Side-chain recognition between a nanobody and a DUF4440 protein

The target was a DUF4440 domain-containing protein from Actinomycetes, with this sequence: MSDSDLQEIRDVVARIEHAQHGELVEEFVSLFRADAVWTTGHGKRLYGRDAIAEFTAGVLPGSTAEGTATYEVDRVLFLRPDVAAVTVRQQYRSRSGAETAAGAPMYVMTKEDGRWLLAANQNTIVVGSA

The binder was a 124-residue nanobody, which began as: QVQLVESGGGLVQPGGSLRLSCAASGFTFSDYAMAWFRQAPGKEREGVSWLSRDGSVATYVDSVKDRFTISRHNANNTVYLQMNMLKPEDTAIYYCAAGRSLFAIGFNGDPKYWGQGTQVTVSS

Here is the predicted structure of the unmutated complex.
Amino acid sequence: MSDSDLQEIRDVVARIEHAQHGELVEEFVSLFRADAVWTTGHGKRLYGRDAIAEFTAGVLPGSTAEGTATYEVDRVLFLRPDVAAVTVRQQYRSRSGAETAAGAPMYVMTKEDGRWLLAANQNTIVVGSA
Amino acid sequence: QVQLVESGGGLVQPGGSLRLSCAASGFTFSDYAMAWFRQAPGKEREGVSWLSRDGSVATYVDSVKDRFTISRHNANNTVYLQMNMLKPEDTAIYYCAAGRSLFAIGFNGDPKYWGQGTQVTVSS
């Protein structure tokens, strides 16, 4: 693992936030591998980038009207030089910035042709969060 | 103590209609975005429709678009799902869900509160 790998992983997480805030469907979907899996907070699995794209296109537009989430990398665990488990602090916020709930997602990322991509995303809501 | 209680499920023939209701208590209803999820036998729970806190933004999955309508009546602490042109594929347990924003319960799929569900069965 290298300092450039850590920075690129943080950049991917920042791009998740950016794409969601801007409702940028194509930009969000581009962060995933073709074979990626996204598990929503209620346990629905979206298998593959095509399924993620269909869901994102149907749900992301308009979804930020009442607020969004901010994302901060918590820890990066390199399982191999090109495979990382990334824990994230996710904070749901109203449009005024008030904290409304928290999440603790885990992302598995792999380095593919020099770029870090999302291989698996697991959303988790923090119980008792506001 | 938060409660979400669904009602209005039942057996209906293809092409029929049902109106589901979800009565909410234990929180300030107007501060919460509301959603309907469903779970068919042997399948994962999936979102069906989501509605903003003031009811002004409604979103639907493609399979129910133009057939289902989500609405809310904040004075009565109730969210509704009007289901028209029902198909056998709509057979599922329907769950009411709540979260602090449309983003949380819709896109990220992270509802804070869940109801116990009401059965909808569409068969001849």

The site on the target included a hydrophobic patch around Phe28, Trp38, Val59 and Leu60, the loops bearing His42 and Glu66, and a surface around Tyr92 and Ile125. Numbering is sequential along each chain, without an antibody scheme. All structures and binding changes were computed, and none was checked by experiment.

1. Swapping the binder's arginine 53 to serine, in CDR2, gave a predicted gain. Arginine had formed a salt bridge with target Glu66. Serine replaced it with a hydrogen bond and kept the backbone bond, suggesting that a short polar group sufficed here. The swap was carried forward.

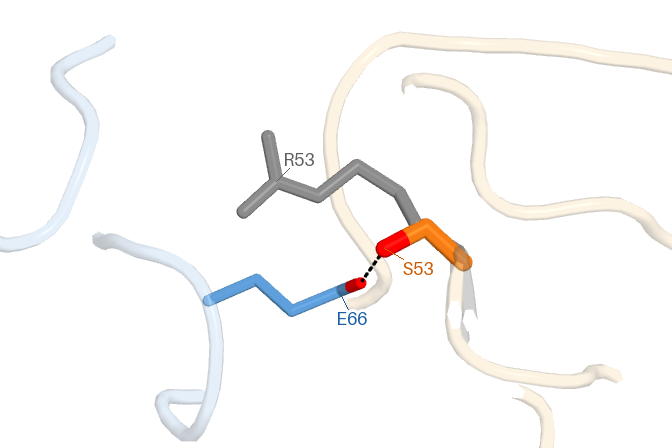
Arginine 53 to serine beside target Glu66, with the old side chain gray, the new one orange and target residues blue. Only one of the repeated predictions is pictured each time, with dashes for its possible hydrogen bonds; a bond that most other predictions lack is treated as absent in the text.

2. Alanine 33 to aspartate in CDR1, with threonine 59 to glutamine in CDR2, brought a large predicted loss. The original residues had only grazed the target, and the variant could not be placed reliably. Aspartate may have been repelled by nearby target Glu66, but the contacts did not settle the cause.

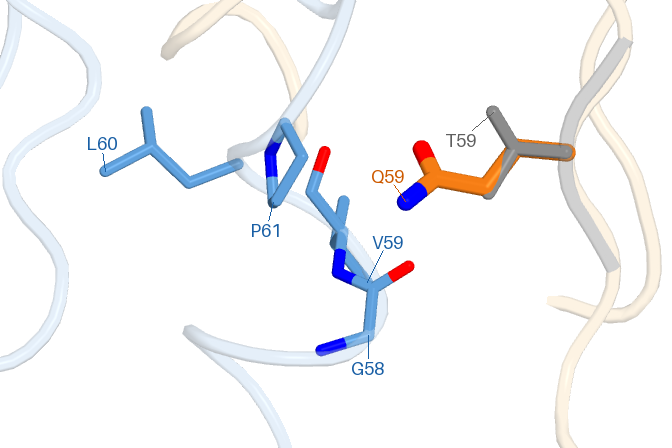
Threonine 59 to glutamine, overlaid on the earlier pose near target Gly58 and Val59.

3. A CDR3 variant combining arginine 100 to lysine, leucine 102 to isoleucine and glycine 109 to glutamate was expected to be a much weaker binder. No dependable complex emerged. Binder Gly109 had made backbone hydrogen bonds to target His42, a close approach that a side chain might obstruct, though the two conservative swaps could also have mattered.

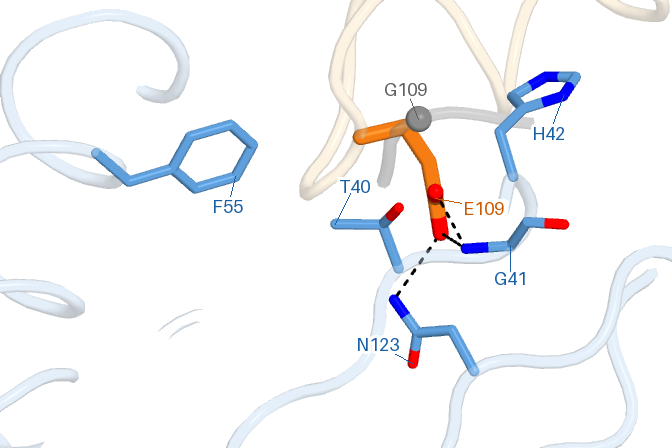
Glycine 109 to glutamate near target Gly41 and His42.

4. Changing phenylalanine 107 to tyrosine and glycine 109 to asparagine produced a large predicted loss, with the binding geometry uncertain. Binder Phe107 had nestled into the target's hydrophobic patch. Either a hydroxyl there or crowding beside target His42 could have been responsible.

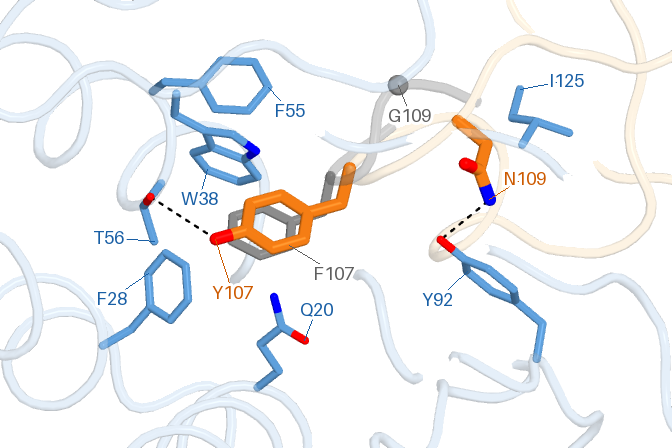
Phenylalanine 107 to tyrosine and glycine 109 to asparagine, with target Phe28, Trp38 and Tyr92.

5. With phenylalanine 103 to lysine alone, the nanobody was expected to bind far more weakly. The ring had rested against target Gln20, Thr64, Thr68, Ala69 and Tyr92. The variant had no trustworthy placement, but burying a charge among these neutral residues was probably costly.

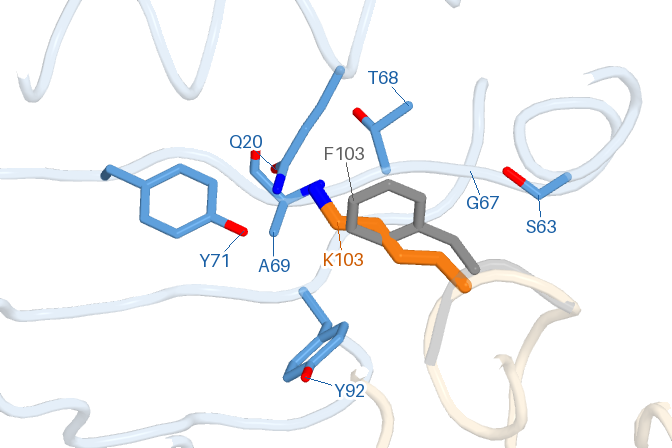
Phenylalanine 103 to lysine, overlaid on the earlier pose near target Thr68 and Tyr92.

6. Phenylalanine 103 to lysine, joined by aspartate 110 to valine and proline 111 to valine, again gave a large predicted loss. The valines did not rescue the lysine, and no reliable structure resulted. Valine also could not reproduce the hydrogen bonds from binder Asp110 to target Gly41 and Tyr92.

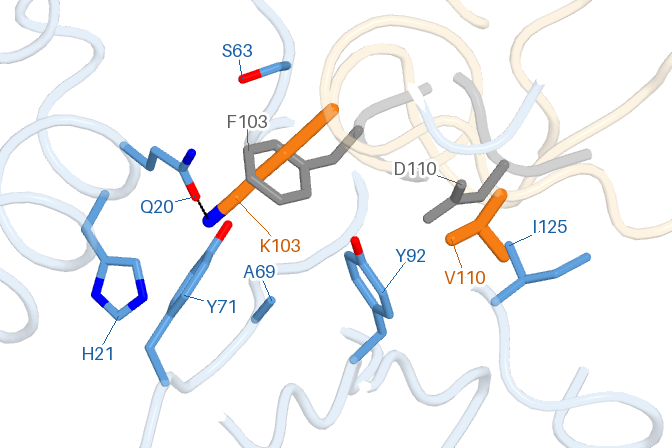
Phenylalanine 103 to lysine and aspartate 110 to valine, with target Tyr92 and Ile125.

7. Phenylalanine 103 to leucine with aspartate 110 to phenylalanine yielded a large predicted gain. Binder Leu103 kept the backbone bond to target Ser63 and lay against Ser63, Thr68 and Tyr92. Binder Phe110 traded aspartate's hydrogen bonds for packing across target Gly41, Tyr92 and Ile125. That largely nonpolar surface plausibly preferred a ring to a charge, although neither swap was tested alone. This became the best design so far.

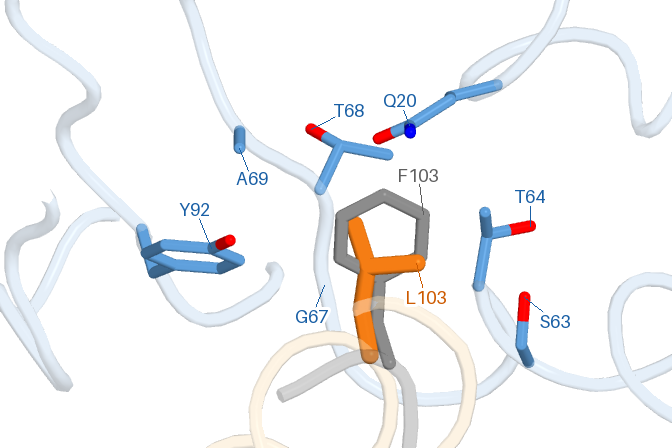
Phenylalanine 103 to leucine among target Ser63, Thr68 and Tyr92.

8. Serine 52 to glycine and aspartate 54 to serine left predicted binding essentially unchanged. The variant removed a like charge near target Glu66 but also lost binder Ser52's packing against it. The effects may have cancelled or both been small, and neither swap was kept.

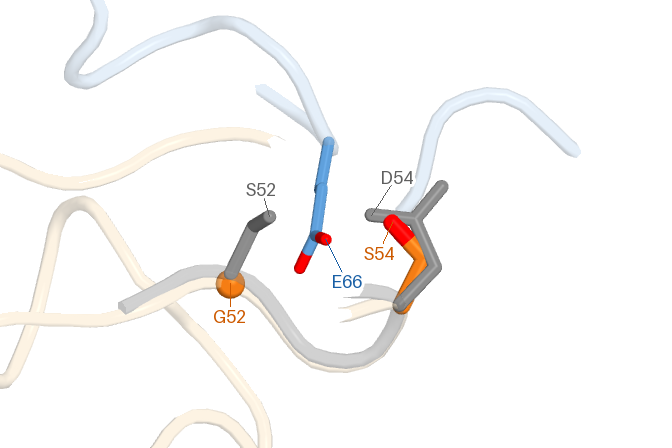
Serine 52 to glycine and aspartate 54 to serine beside target Glu66.

9. Pairing aspartate 54 to serine with glycine 109 to tyrosine led to a large predicted loss and no credible complex. Since Ser54 had just been tolerated in the binder, the likelier cause was a bulky ring where the backbone met target His42.

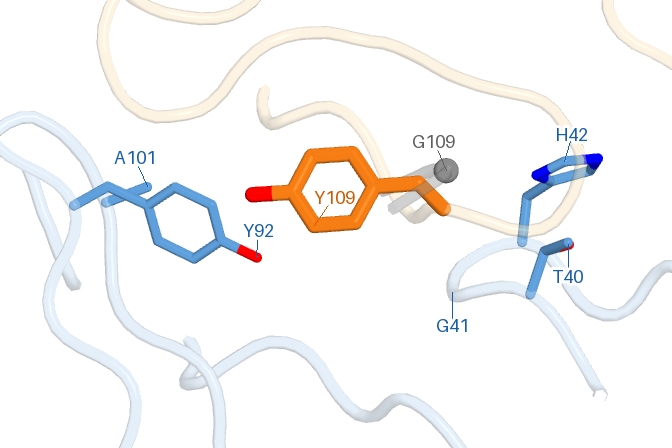
Glycine 109 to tyrosine, overlaid on the earlier pose near target Gly41 and His42.

10. Lysine 112 to aspartate made no appreciable difference to predicted binding. A hydrogen bond to the backbone of target Ser129 disappeared, suggesting that this contact near the chain's end contributed little. Lysine was retained.

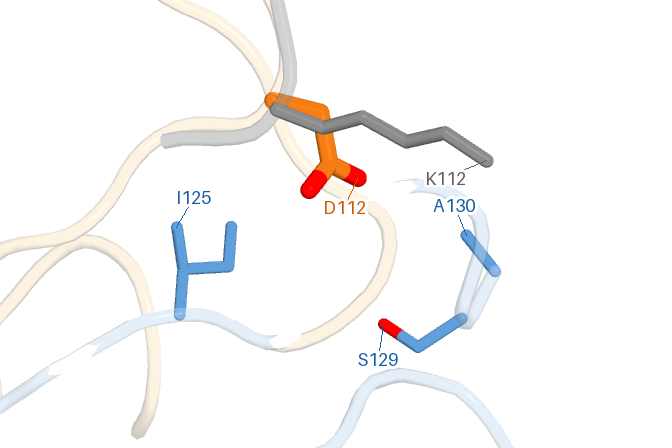
Lysine 112 to aspartate near target Ile125, Ser129 and Ala130.

11. The variant with alanine 104 to phenylalanine and phenylalanine 110 to leucine was expected to be a much weaker binder. Both original residues had touched target Tyr92. The new arrangement was uncertain, but crowding at binder position 104 or reduced coverage at 110 could explain the result.

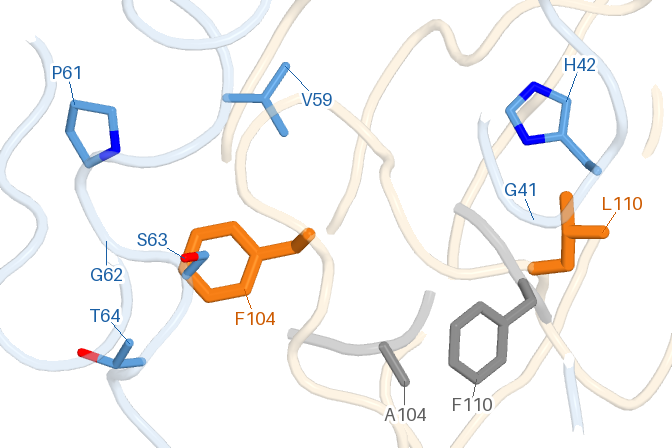
Alanine 104 to phenylalanine and phenylalanine 110 to leucine, overlaid on the earlier pose near target His42 and Ser63.

12. Serine 52 to threonine plus asparagine 108 to arginine gave a predicted loss. Threonine preserved the contact with target Glu66. Arginine kept the backbone bonds but exchanged a hydrogen bond to target Tyr92 for one to Tyr71, while binder Phe107 lost touch with target Gln20. The long, charged side chain may have fitted poorly here.

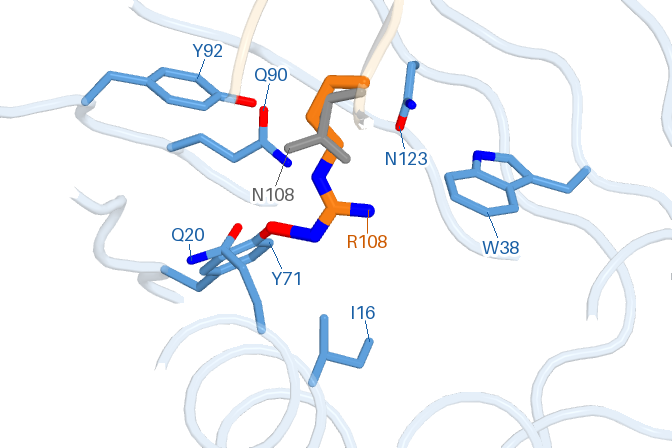
Asparagine 108 to arginine among target Gln20, Tyr71 and Tyr92.

13. Together, serine 53 to glycine, aspartate 54 to glutamate and phenylalanine 107 to tyrosine were expected to make a weaker binder. Tyrosine kept the ring's contacts and added a hydrogen bond to target Thr56, while glycine gave up the side-chain bond to target Glu66. The new bond perhaps failed to repay that loss and the cost of burying a hydroxyl.

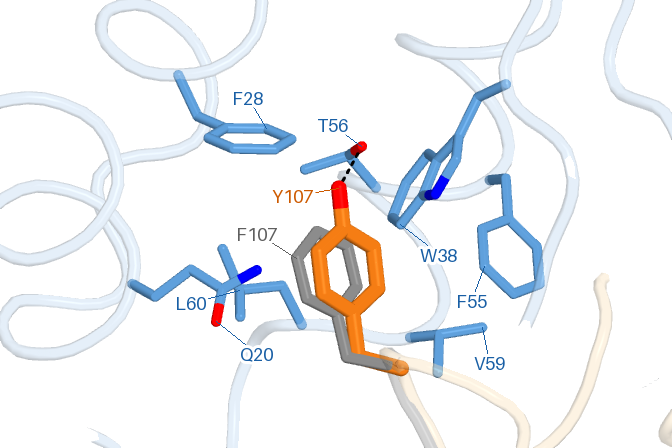
Phenylalanine 107 to tyrosine among target Phe28, Trp38 and Thr56.

14. Serine 52 to arginine, valine 57 to isoleucine and phenylalanine 107 to leucine resulted in a large predicted loss. Leucine reached most of the hydrophobic patch but missed target Leu60. Contact with target Ala65 passed from binder position 57 to 52, and binder Arg45 lost its backbone bond to target His42. These modest shifts did not readily explain so large an effect.

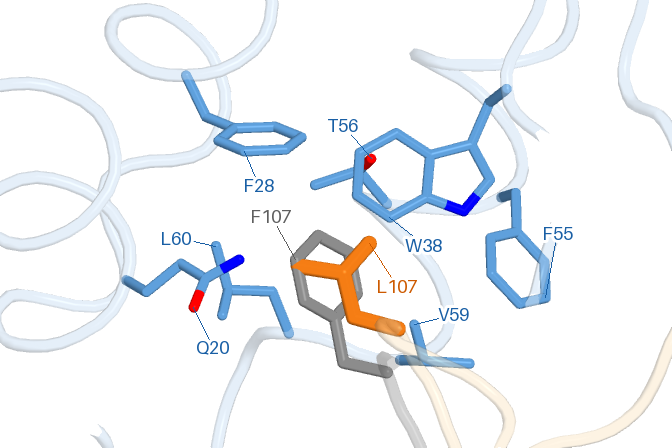
Phenylalanine 107 to leucine among target Trp38, Val59 and Leu60.

15. Combining aspartate 54 to proline, phenylalanine 107 to alanine and lysine 112 to leucine caused a large predicted loss, with no convincing placement. Binder positions 54 and 112 had tolerated other swaps, so leaving the hydrophobic patch unfilled seemed the likeliest cause, though proline might also have distorted CDR2.

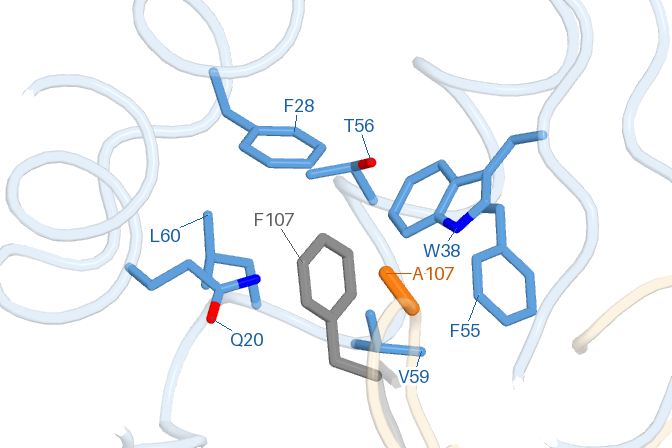
Phenylalanine 107 to alanine among target Phe28, Trp38 and Leu60.

16. A variant carrying threonine 59 to serine, phenylalanine 107 to methionine and phenylalanine 110 to tyrosine was expected to be a stronger binder. Its Tyr110 covered more surface and hydrogen-bonded to target Gln90 and the backbone of Thr124. Its Met107 touched less than the ring had but still reached target Phe28, Thr56, Val59 and Leu60, while its Ser59 remained peripheral. Tyrosine offered the most evident explanation, although its effect was not isolated. All three swaps entered the best design so far.

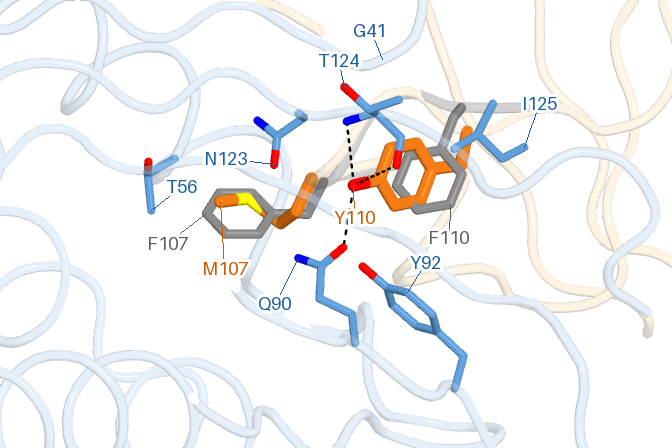
Phenylalanine 110 to tyrosine and phenylalanine 107 to methionine, with target Thr56, Gln90 and Thr124.

17. Serine 59 to histidine gave a predicted loss. Histidine added hydrogen bonds to the backbone of target Val59 and Pro61, but binder Ser52 lost its packing against target Glu66. The larger side chain may have nudged CDR2 out of a better position.

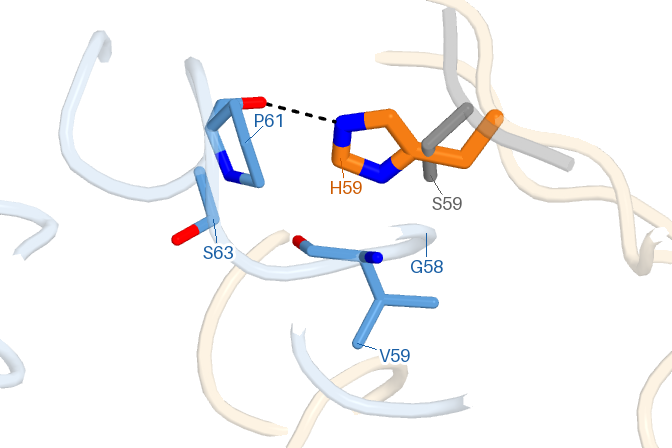
Serine 59 to histidine near target Val59, Pro61 and Ser63.

18. Changing leucine 103 to tryptophan was expected to make a far weaker binder. Leucine had fitted against target Ser63, Thr68 and Tyr92, whereas this variant could not be positioned with confidence. The double ring was probably too large for a space that had accepted leucine and phenylalanine.

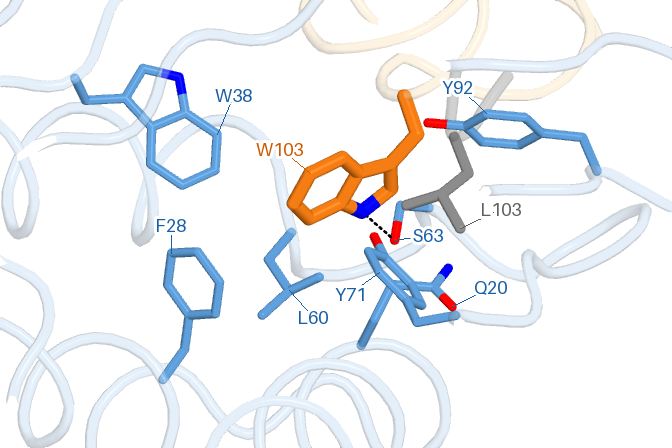
Leucine 103 to tryptophan near target Ser63, Tyr71 and Tyr92.

The best design overall was variant 16, which differed from the start at Ser53, Ser59, Leu103, Met107 and Tyr110. Its interface was modelled with confidence, and it was expected to be a much stronger binder than the original. Its sequence was: QVQLVESGGGLVQPGGSLRLSCAASGFTFSDYAMAWFRQAPGKEREGVSWLSSDGSVASYVDSVKDRFTISRHNANNTVYLQMNMLKPEDTAIYYCAAGRSLLAIGMNGYPKYWGQGTQVTVSS

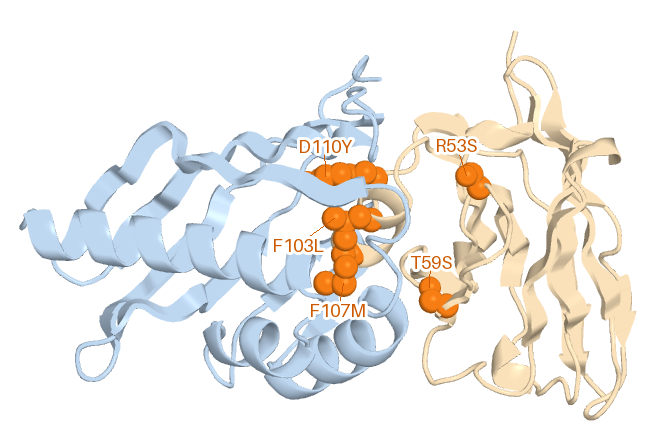
The final complex, with the target pale blue, the binder pale orange and the side chains that differ from the start as orange spheres.

The predictions favored an interface carried mainly by the binder's CDR3. Position 103 suited a medium-sized hydrophobic residue, and 110 an aromatic ring against target Tyr92 and Ile125, with tyrosine adding hydrogen bonds. At binder position 107, the better designs had methionine or phenylalanine, both nonpolar and long enough to reach target Leu60. They also kept binder Asn108 and Gly109, whose backbones paired with target Gly41 and His42, and a small Ala104. In CDR2, serine was preferred to arginine at 53, facing target Glu66.

The predictions disfavored lysine or tryptophan at binder position 103 and histidine at 59. Any side chain tried at 109, phenylalanine at 104, arginine at 108, and alanine, leucine or tyrosine at 107 also accompanied predicted losses, although always alongside other swaps.